# Mutations in a minibinder modelled against 1,2-phenylacetyl-CoA epoxidase subunit D

The target is subunit D of bacterial 1,2-phenylacetyl-CoA epoxidase.

Target sequence: MSDAPTTNERLESVWRALATVSDPEIPPLSVVDLGVIPDVFMDGRTVVVQMTPTFAGCPALDVMRKNIAEAVGLAGFDEVRVDVVYDPPWTSDRISEAGRGKLKAFGLAPPGKNCGGGRVTMESLSQAACPFCDSRDTTMESMFGPTLCRAIHYCNACRQSFEQFKPV

Starting binder sequence: NKERREIRRFLRKYKKMIKKNYRYYKKKGPEAREYFLKFMVYLLKNEFPGFSDEELLEELEAFLA

Predicted starting complex, target first:
Amino acid sequence: MSDAPTTNERLESVWRALATVSDPEIPPLSVVDLGVIPDVFMDGRTVVVQMTPTFAGCPALDVMRKNIAEAVGLAGFDEVRVDVVYDPPWTSDRISEAGRGKLKAFGLAPPGKNCGGGRVTMESLSQAACPFCDSRDTTMESMFGPTLCRAIHYCNACRQSFEQFKPV
Amino acid sequence: NKERREIRRFLRKYKKMIKKNYRYYKKKGPEAREYFLKFMVYLLKNEFPGFSDEELLEELEAFLA
Repeated sequence: MSDAPTTNERLESVWRALATVSDPEIPPLSVVDLGVIPDVFMDGRTVVVQMTPTFAGCPALDVMRKNIAEAVGLAGFDEVRVDVVYDPPWTSDRISEAGRGKLKAFGLAPPGKNCGGGRVTMESLSQAACPFCDSRDTTMESMFGPTLCRAIHYCNACRQSFEQFKPV
Repeated sequence: NKERREIRRFLRKYKKMIKKNYRYYKKKGPEAREYFLKFMVYLLKNEFPGFSDEELLEELEAFLA
């Protein structure tokens, strides 16, 4: 009885497929890195992927849902359902360490750890490390950037502005 | 009431940033406006946890009027 994949092996294959699905605004960052997939399970023959929208209501939600279904289907699963779940709410603490590294490499300051989930203040929001030089000698220029999910900071060490993925 | 004065003082401290950004996102449409209000209430709740979201939104909307 070892010629068919186990449930664990099938779910591992689903997680690998999910790791290829990007945030449309941040291509190196997968939905797995972002922490918006709280659970994946089998419901009979159907793969159920649960997805939690980010704080912003996730303007790319429909795109991510479609891309998730497509990626899982290409991995060999004929029946896929993507359920949007709202409880518990997503917080920025759910972004993985790998995701934080990818944000930094993309030129975005990652959100601070242990600052999400109702602990974000103006003071904590202003504490960002420069993604280019790692200096903490930075000043918040605006709590709103080109999008509401970002803040704008200035690095006093390397003398350039940078965006921050805001903690929530 | 007296406790709401602290919310108003906080909003006045950041008046230029808040009102400038409100005007900007209001022009982008109702979804952007809604997100702006939601994020501001989230920040106000963290600063003033003794108030409900409804009370904080009430003060915010009065400030932005």

All structures and binding outcomes described here are computed predictions, with no experimental measurement behind them.

## Contacts along the binder helices

Variant 1 combines p.Ala32Gly and p.Glu47Asp, both in the binder's second helix, and scores far below the starting design. Binder Ala32 originally grazes target Leu148, while Glu47 rests against target Thr121 and hydrogen-bonds to the Met122 backbone. The variant cannot be placed reliably, so its contacts are unknown. Glycine may loosen the helix, and the shorter aspartate may fall short of the target backbone.

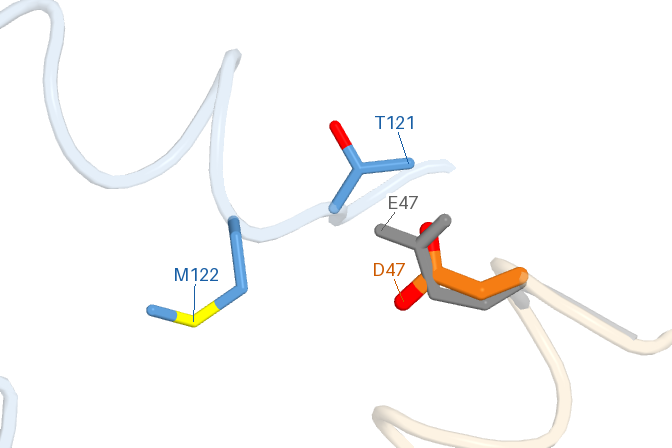
Mutation p.Glu47Asp is laid onto the earlier pose near target Thr121 and Met122, with the old side chain gray, the new one orange and target residues blue. These views use one predicted model apiece and draw its polar contacts as dashes; some don't hold up in repeat predictions, and the text doesn't count them.

Variant 2, carrying p.Phe10Tyr, p.Tyr42Trp and p.Asn46Met, is predicted to bind worse than the starting design. Beforehand, binder Phe10 touches target Met122, Tyr42 lies against target Phe55, Val120 and Val168, and Asn46 hydrogen-bonds to the target Val120 backbone. No dependable binding position emerges for the variant. A methionine side chain cannot replace the amide's hydrogen bonding, and the larger aromatics may fit poorly, but these effects are not separated.

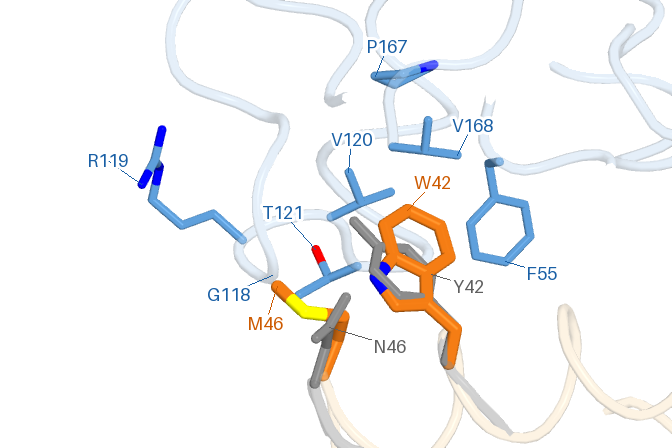
Mutations p.Tyr42Trp and p.Asn46Met are superposed on the earlier pose beside target Phe55, Val120 and Val168.

## The first helix, facing target Met122 and Met140 to Phe144

Variant 3 introduces p.Asn21Val and scores about level with the starting design, which is retained. Binder Asn21 lies against target Phe144, whereas valine meets target Leu148 with the binder in a different pose. The nonpolar side chain seems to exchange one arrangement for another without net benefit.

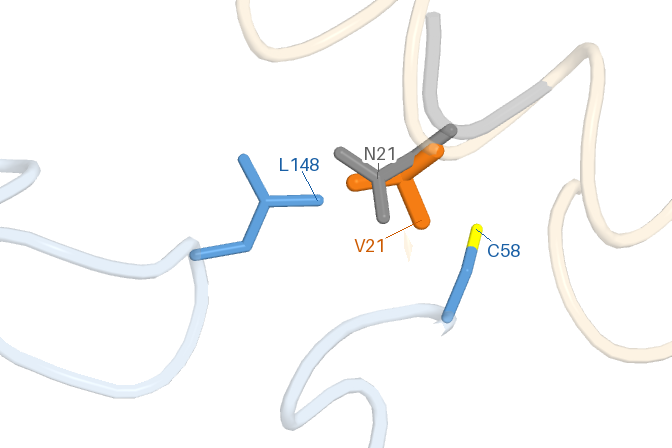
Mutation p.Asn21Val appears near target Cys58 and Leu148, with the old binder laid onto the new pose.

Variant 4 brings together p.Tyr14Trp, p.Asn21Asp and p.Phe36Leu, and it outperforms the starting design in silico, becoming the best design so far. Binder Trp14 keeps the contact with target Met122 and extends to Glu123. Asp21 stays against target Phe144 and adds hydrogen bonds to Ser142 and the Met143 backbone, while Leu36, in the second helix, preserves the contact with target Phe144. Elsewhere, binder Leu43 settles against target Val120, Thr121 and Met122, and Glu47 loses its backbone hydrogen bond. The broader indole and the hydrogen-bond-accepting carboxylate are plausible contributors, although no single mutation can be credited.

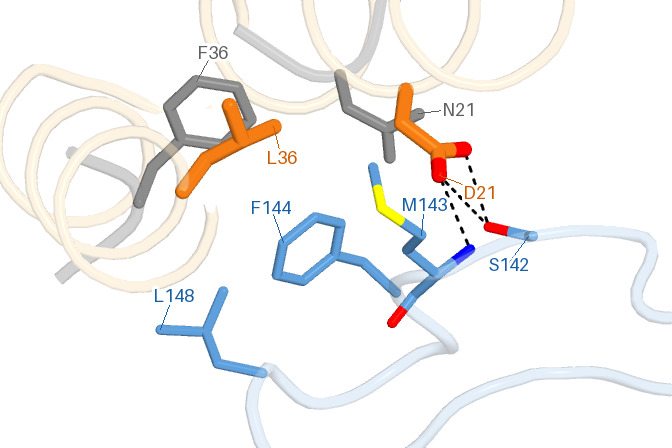
Mutations p.Asn21Asp and p.Phe36Leu are shown with target Ser142, Met143, Phe144 and Leu148.

In variant 5, p.Met17Leu leaves predicted binding essentially unchanged and is not adopted. Binder Met17 lies along target Met140, Glu141, Ser142 and Met143, and leucine keeps all of these but Glu141. Either hydrophobic side chain appears able to cover this strand and the start of the following loop.

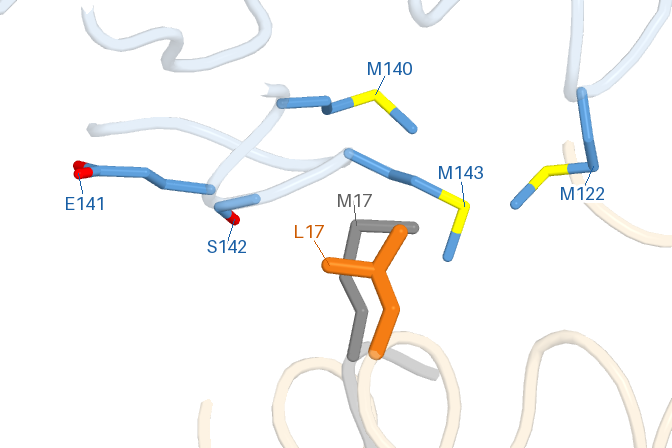
Mutation p.Met17Leu is shown beside target Met122 and Met140 to Met143.

With p.Phe10Leu, variant 6 scores above the best design so far and replaces it. Both side chains touch target Met122. Binder Trp14, a helical turn away, now also reaches target Ser126 and Met140, and Asn46 shifts from target Arg119 to Gly118. The smaller leucine may give the neighbouring tryptophan room to settle.

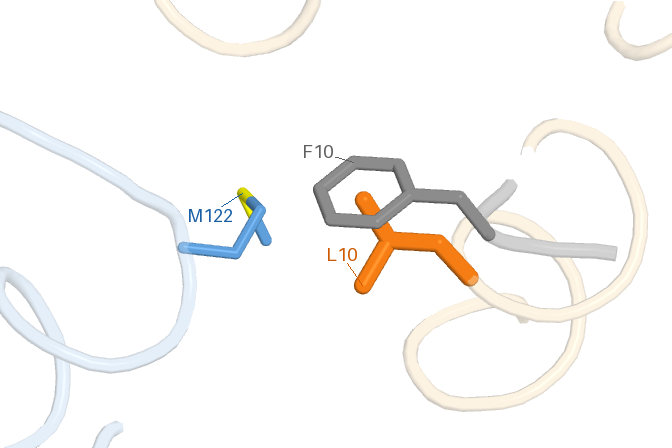
Mutation p.Phe10Leu is shown next to target Met122.

## The aromatic face of the second helix

Variant 7 carries p.Lys20Ser, p.Tyr35Met and p.Tyr42Arg, and the modelled interface deteriorates sharply. Binder position 20 gives up a marginal contact with target Glu141, and Met35 touches target Leu148 as the tyrosine does. Arg42 only brushes target Val120 and Val168, where Tyr42 sits closely. A charged group probably suits this nonpolar patch poorly, though the other mutations may share the cost.

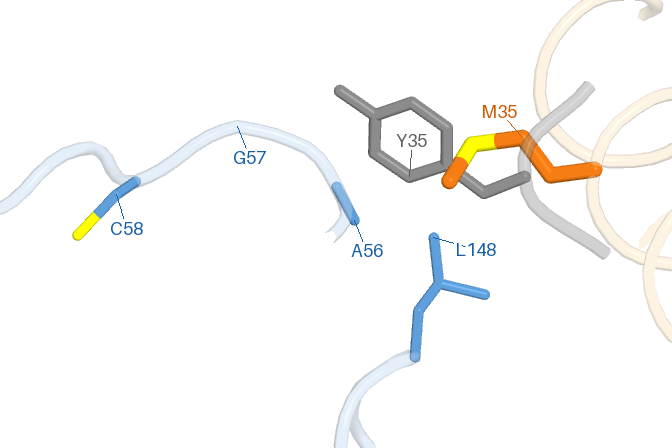
Mutation p.Tyr35Met is shown with target Ala56, Gly57, Cys58 and Leu148.

Variant 8 pairs p.Asp21Phe with p.Tyr42His and is much less likely to bind, by the model, than variant 6. Its position on the target is too uncertain to assign contacts. A phenyl ring cannot reproduce the hydrogen bonds of binder Asp21 to target Ser142 and Met143, and the smaller, more polar histidine may cover target Val120 and Val168 less well.

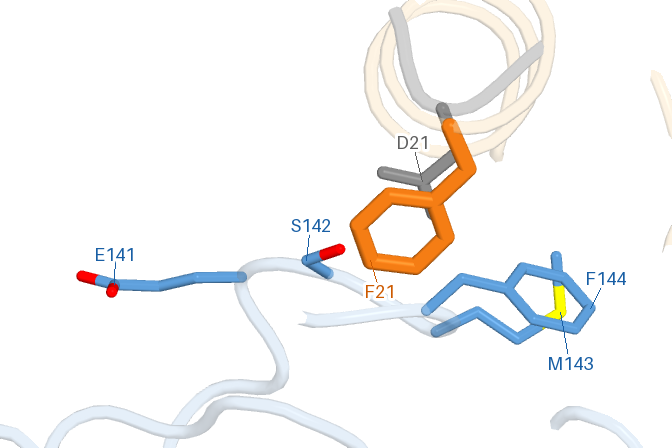
Mutation p.Asp21Phe is laid onto the earlier pose beside target Glu141 to Phe144.

Variant 9, with p.Tyr42Met alone, performs about as well in silico as the best design so far, so tyrosine stays. Methionine keeps target Val120 and trades Val168 for Phe55, while binder Asn46 gains a hydrogen bond to the target Gly117 backbone. This suggests that position 42 needs nonpolar reach more than an aromatic ring.

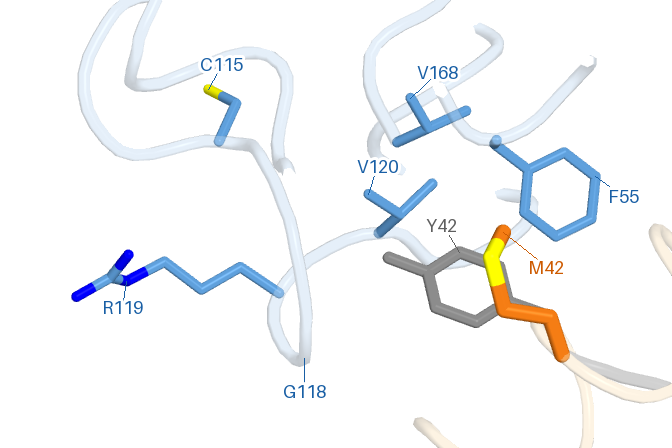
Mutation p.Tyr42Met is shown among target Phe55, Val120 and Val168.

Variant 10 combines p.Lys20Ser, p.Phe39Met and p.Met40Phe and scores far below variant 6. Binder Phe39 nestles among target Phe55, Leu125, Phe144, Lys166 and Val168, of which methionine retains only the phenylalanines. Position 40 moves from target Met143 to Phe144, and Ser20 makes no lasting contact. Binder Tyr42 also leaves target Val120, and the Tyr25 hydrogen bond shifts from the backbone of target Gly145 to that of Phe144. Poorer filling around position 39 is one likely cause.

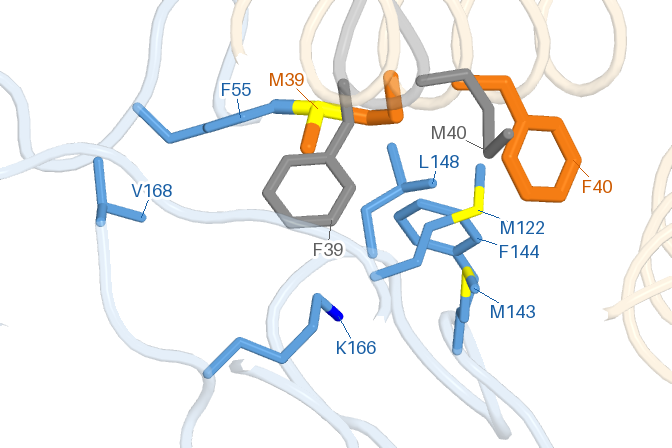
Mutations p.Phe39Met and p.Met40Phe are shown with target Phe55, Met143, Phe144 and Val168.

Carrying p.Met17Arg, p.Asp21Ser and p.Phe39Lys, variant 11 is predicted to bind far worse than the best design so far. The binder adopts a different pose. Its Arg17 leaves the target strand to hydrogen-bond with the Pro146 backbone, and Ser21 merely skims target Gly57, without the aspartate's hydrogen bonds. Lys39 touches target Phe55 and Val168 and bonds to the Trp90 backbone. Placing charges at hydrophobic contact positions probably helps to disfavor the original arrangement.

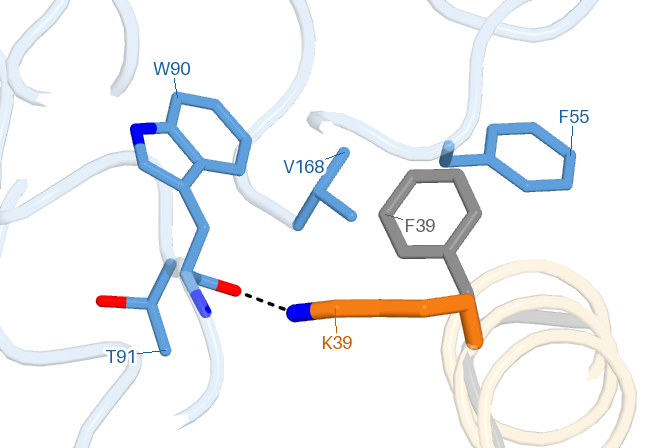
Mutation p.Phe39Lys appears near target Phe55, Trp90 and Val168, with the old binder laid onto the new pose.

Variant 12 makes the single mutation p.Phe39Asn and markedly underperforms variant 6 in silico. Of the target residues surrounding the phenyl ring, asparagine reaches only Phe144, and binder Tyr42 comes away from target Val120 and Val168. New contacts by binder Ile18, Met40 and Leu43 do not compensate. Here the loss traces to position 39, where a large nonpolar ring apparently fills a pocket and supports the packing next to it.

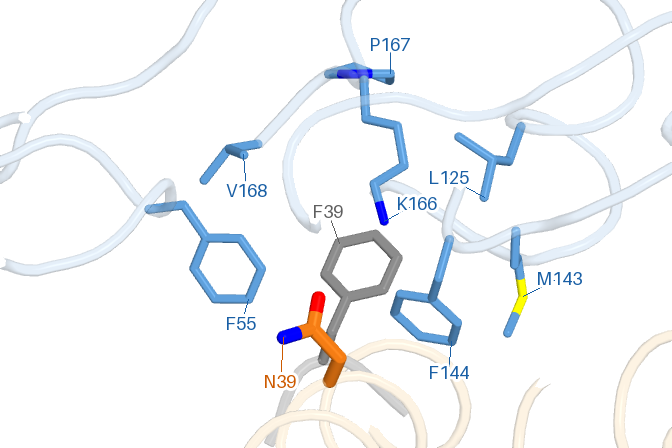
Mutation p.Phe39Asn is shown amid target Phe55, Leu125, Phe144, Lys166 and Val168.

## The target loops around Thr121 and Phe144

Variant 13 introduces p.Lys20Leu, p.Leu43Val and p.Glu47Arg and is far less likely to bind, by the model, than the best design so far. Before mutation, binder Leu43 covers target Val120, Thr121 and Met122, Glu47 touches target Thr121, and Lys20 scarcely meets target Glu141. The variant yields no trustworthy pose. Valine may be too short for this surface, but the charge changes could also matter.

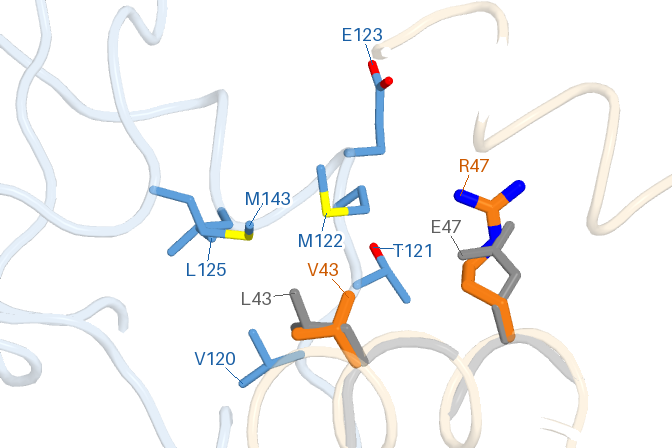
Mutations p.Leu43Val and p.Glu47Arg are superposed on the earlier pose near target Val120, Thr121 and Met122.

With p.Asp21Glu and p.Met40Asp in variant 14, the modelled interface deteriorates greatly. Binder Glu21 preserves the hydrogen bonds to target Ser142 and the Met143 backbone. By contrast, Asp40 makes only glancing contact with target Met122, Met143 and Phe144, whereas Met40 rests on Met143. A carboxylate facing these hydrophobic residues is the likelier problem, although neither mutation is tested alone.

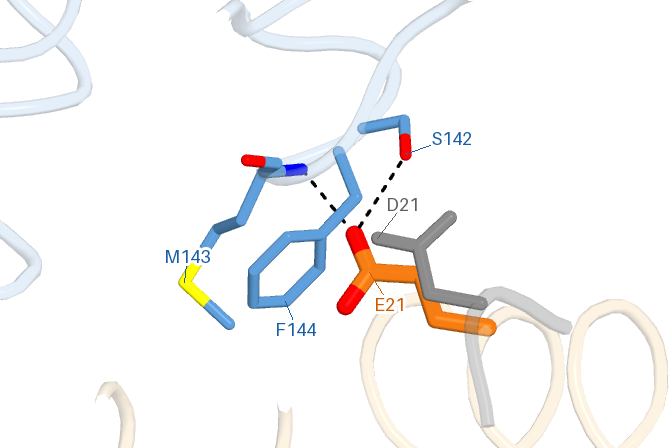
Mutation p.Asp21Glu is shown with target Ser142, Met143 and Phe144.

Variant 15 pairs p.Tyr24Arg with p.Glu47Gln and is predicted to bind better than variant 6, so both mutations are carried forward. Binder Tyr24 has no consistent partner, but arginine hydrogen-bonds to target Ser142 and the Phe144 backbone. Gln47 touches target Thr121 more lightly than the glutamate does. Binder Met40 also gains target Phe144, and Asn46 exchanges packing against target Val120 for a hydrogen bond to the Gly117 backbone. Arginine's long reach and hydrogen-bond donors plausibly suit this loop, though glutamine may contribute too.

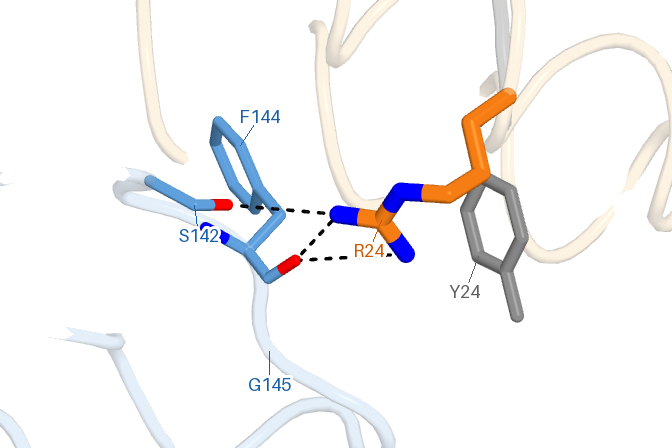
Mutation p.Tyr24Arg is shown beside target Ser142, Phe144 and Gly145.

Variant 16, with p.Tyr25Asn and p.Phe39Val, scores far below variant 15. Binder Tyr25 lies on target Phe144 and Leu148 and hydrogen-bonds to the Gly145 and Thr147 backbones; asparagine loses those bonds and hardly reaches the loop. Val39 retains only target Phe144, and binder Lys38 parts from target Phe55. Both replacements seem too short to span the space that the rings occupy.

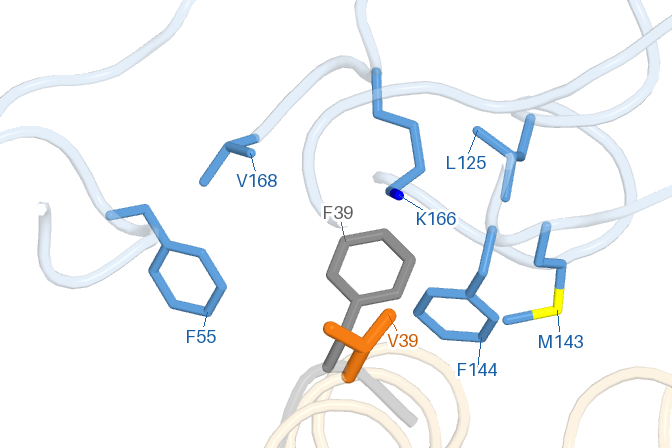
Mutation p.Phe39Val is shown among target Phe55, Leu125, Phe144 and Val168.

In variant 17, p.Leu43Ile improves the modelled interface, giving a new best design so far. Isoleucine touches target Val120, Thr121 and Met122, just as leucine does. One turn along the helix, however, binder Gln47 now rests on target Thr121 and hydrogen-bonds to the Met122 backbone. Branching nearer the main chain, with no loss of volume, may let this end of the helix seat more closely.

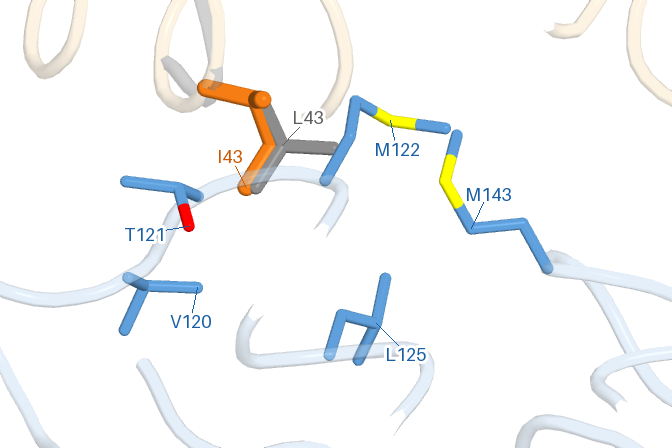
Mutation p.Leu43Ile is shown with target Val120, Thr121, Met122 and Leu125.

Variant 18 combines p.Met17Leu and p.Tyr42Leu and underperforms variant 17 in silico. Binder Leu17 remains on the target strand but loses Ser142. Leu42 keeps only target Phe55, giving up the tyrosine's contacts with Val120 and Val168 and its hydrogen bond to the Gly117 backbone. Because p.Met17Leu is neutral in an earlier background, the shorter reach at position 42 is the more probable cause.

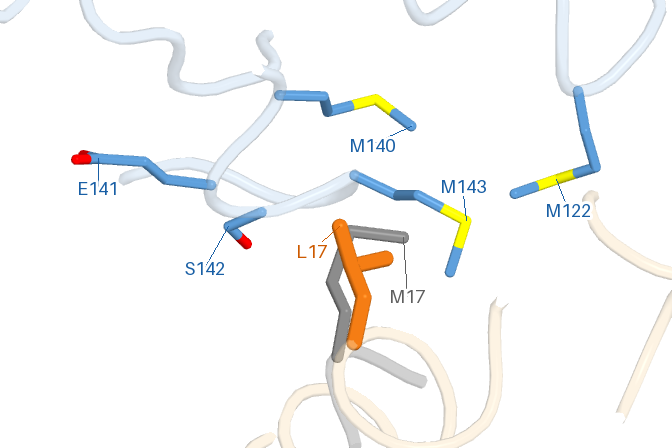
Mutation p.Met17Leu is shown alongside target Met140, Glu141, Ser142 and Met143.

## The complete interface

The best design overall is variant 17, which carries p.Phe10Leu, p.Tyr14Trp, p.Asn21Asp, p.Tyr24Arg, p.Phe36Leu, p.Leu43Ile and p.Glu47Gln. It scores far above the starting design, and its interface is predicted with confidence.

Final binder sequence: NKERREIRRLLRKWKKMIKKDYRRYKKKGPEAREYLLKFMVYILKNQFPGFSDEELLEELEAFLA

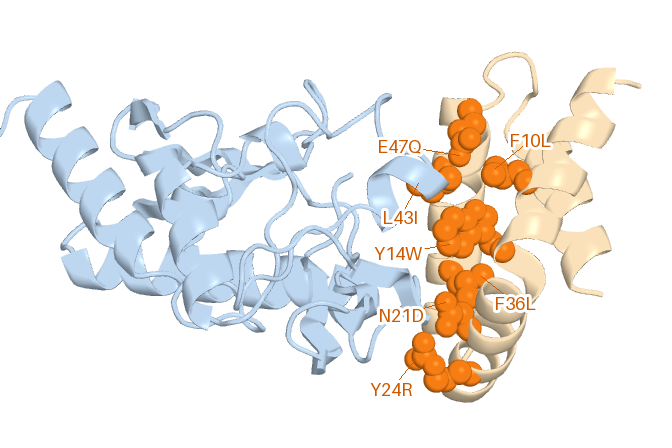
The final complex is shown with the target pale blue, the binder pale orange and the side chains that differ from the start as orange spheres.

The predictions favor a hydrophobic centre bordered by hydrogen bonds, mostly to the backbone of target loops. The clearest preference is for phenylalanine at binder position 39, amid target Phe55, Leu125, Phe144 and Val168; every variant replacing it scores far lower. Binder Tyr25, Tyr35, Leu36 and Met40 complete the cover around target Phe144. Position 42 favors a long, largely nonpolar side chain that reaches target Val120, either tyrosine or methionine. Around target Met122, the model prefers binder Leu10 and Ile43, each supported by a single mutation, alongside Trp14. Position 17 accepts methionine or, when changed alone, leucine.

At the border, the favored binder places an acceptor, Asp21, and a long donor, Arg24, against target Ser142 and the adjoining loop. Its Asn46 and Gln47 amides bond to the target backbone at Gly117, Val120 and Met122. Support for these polar choices comes mainly from combined mutations, as does the case against charges at binder positions 17, 40 and 42, shorter side chains at 25 and 43, and a bulky ring at 21. The change that the predictions most clearly disfavor is a small polar residue at position 39.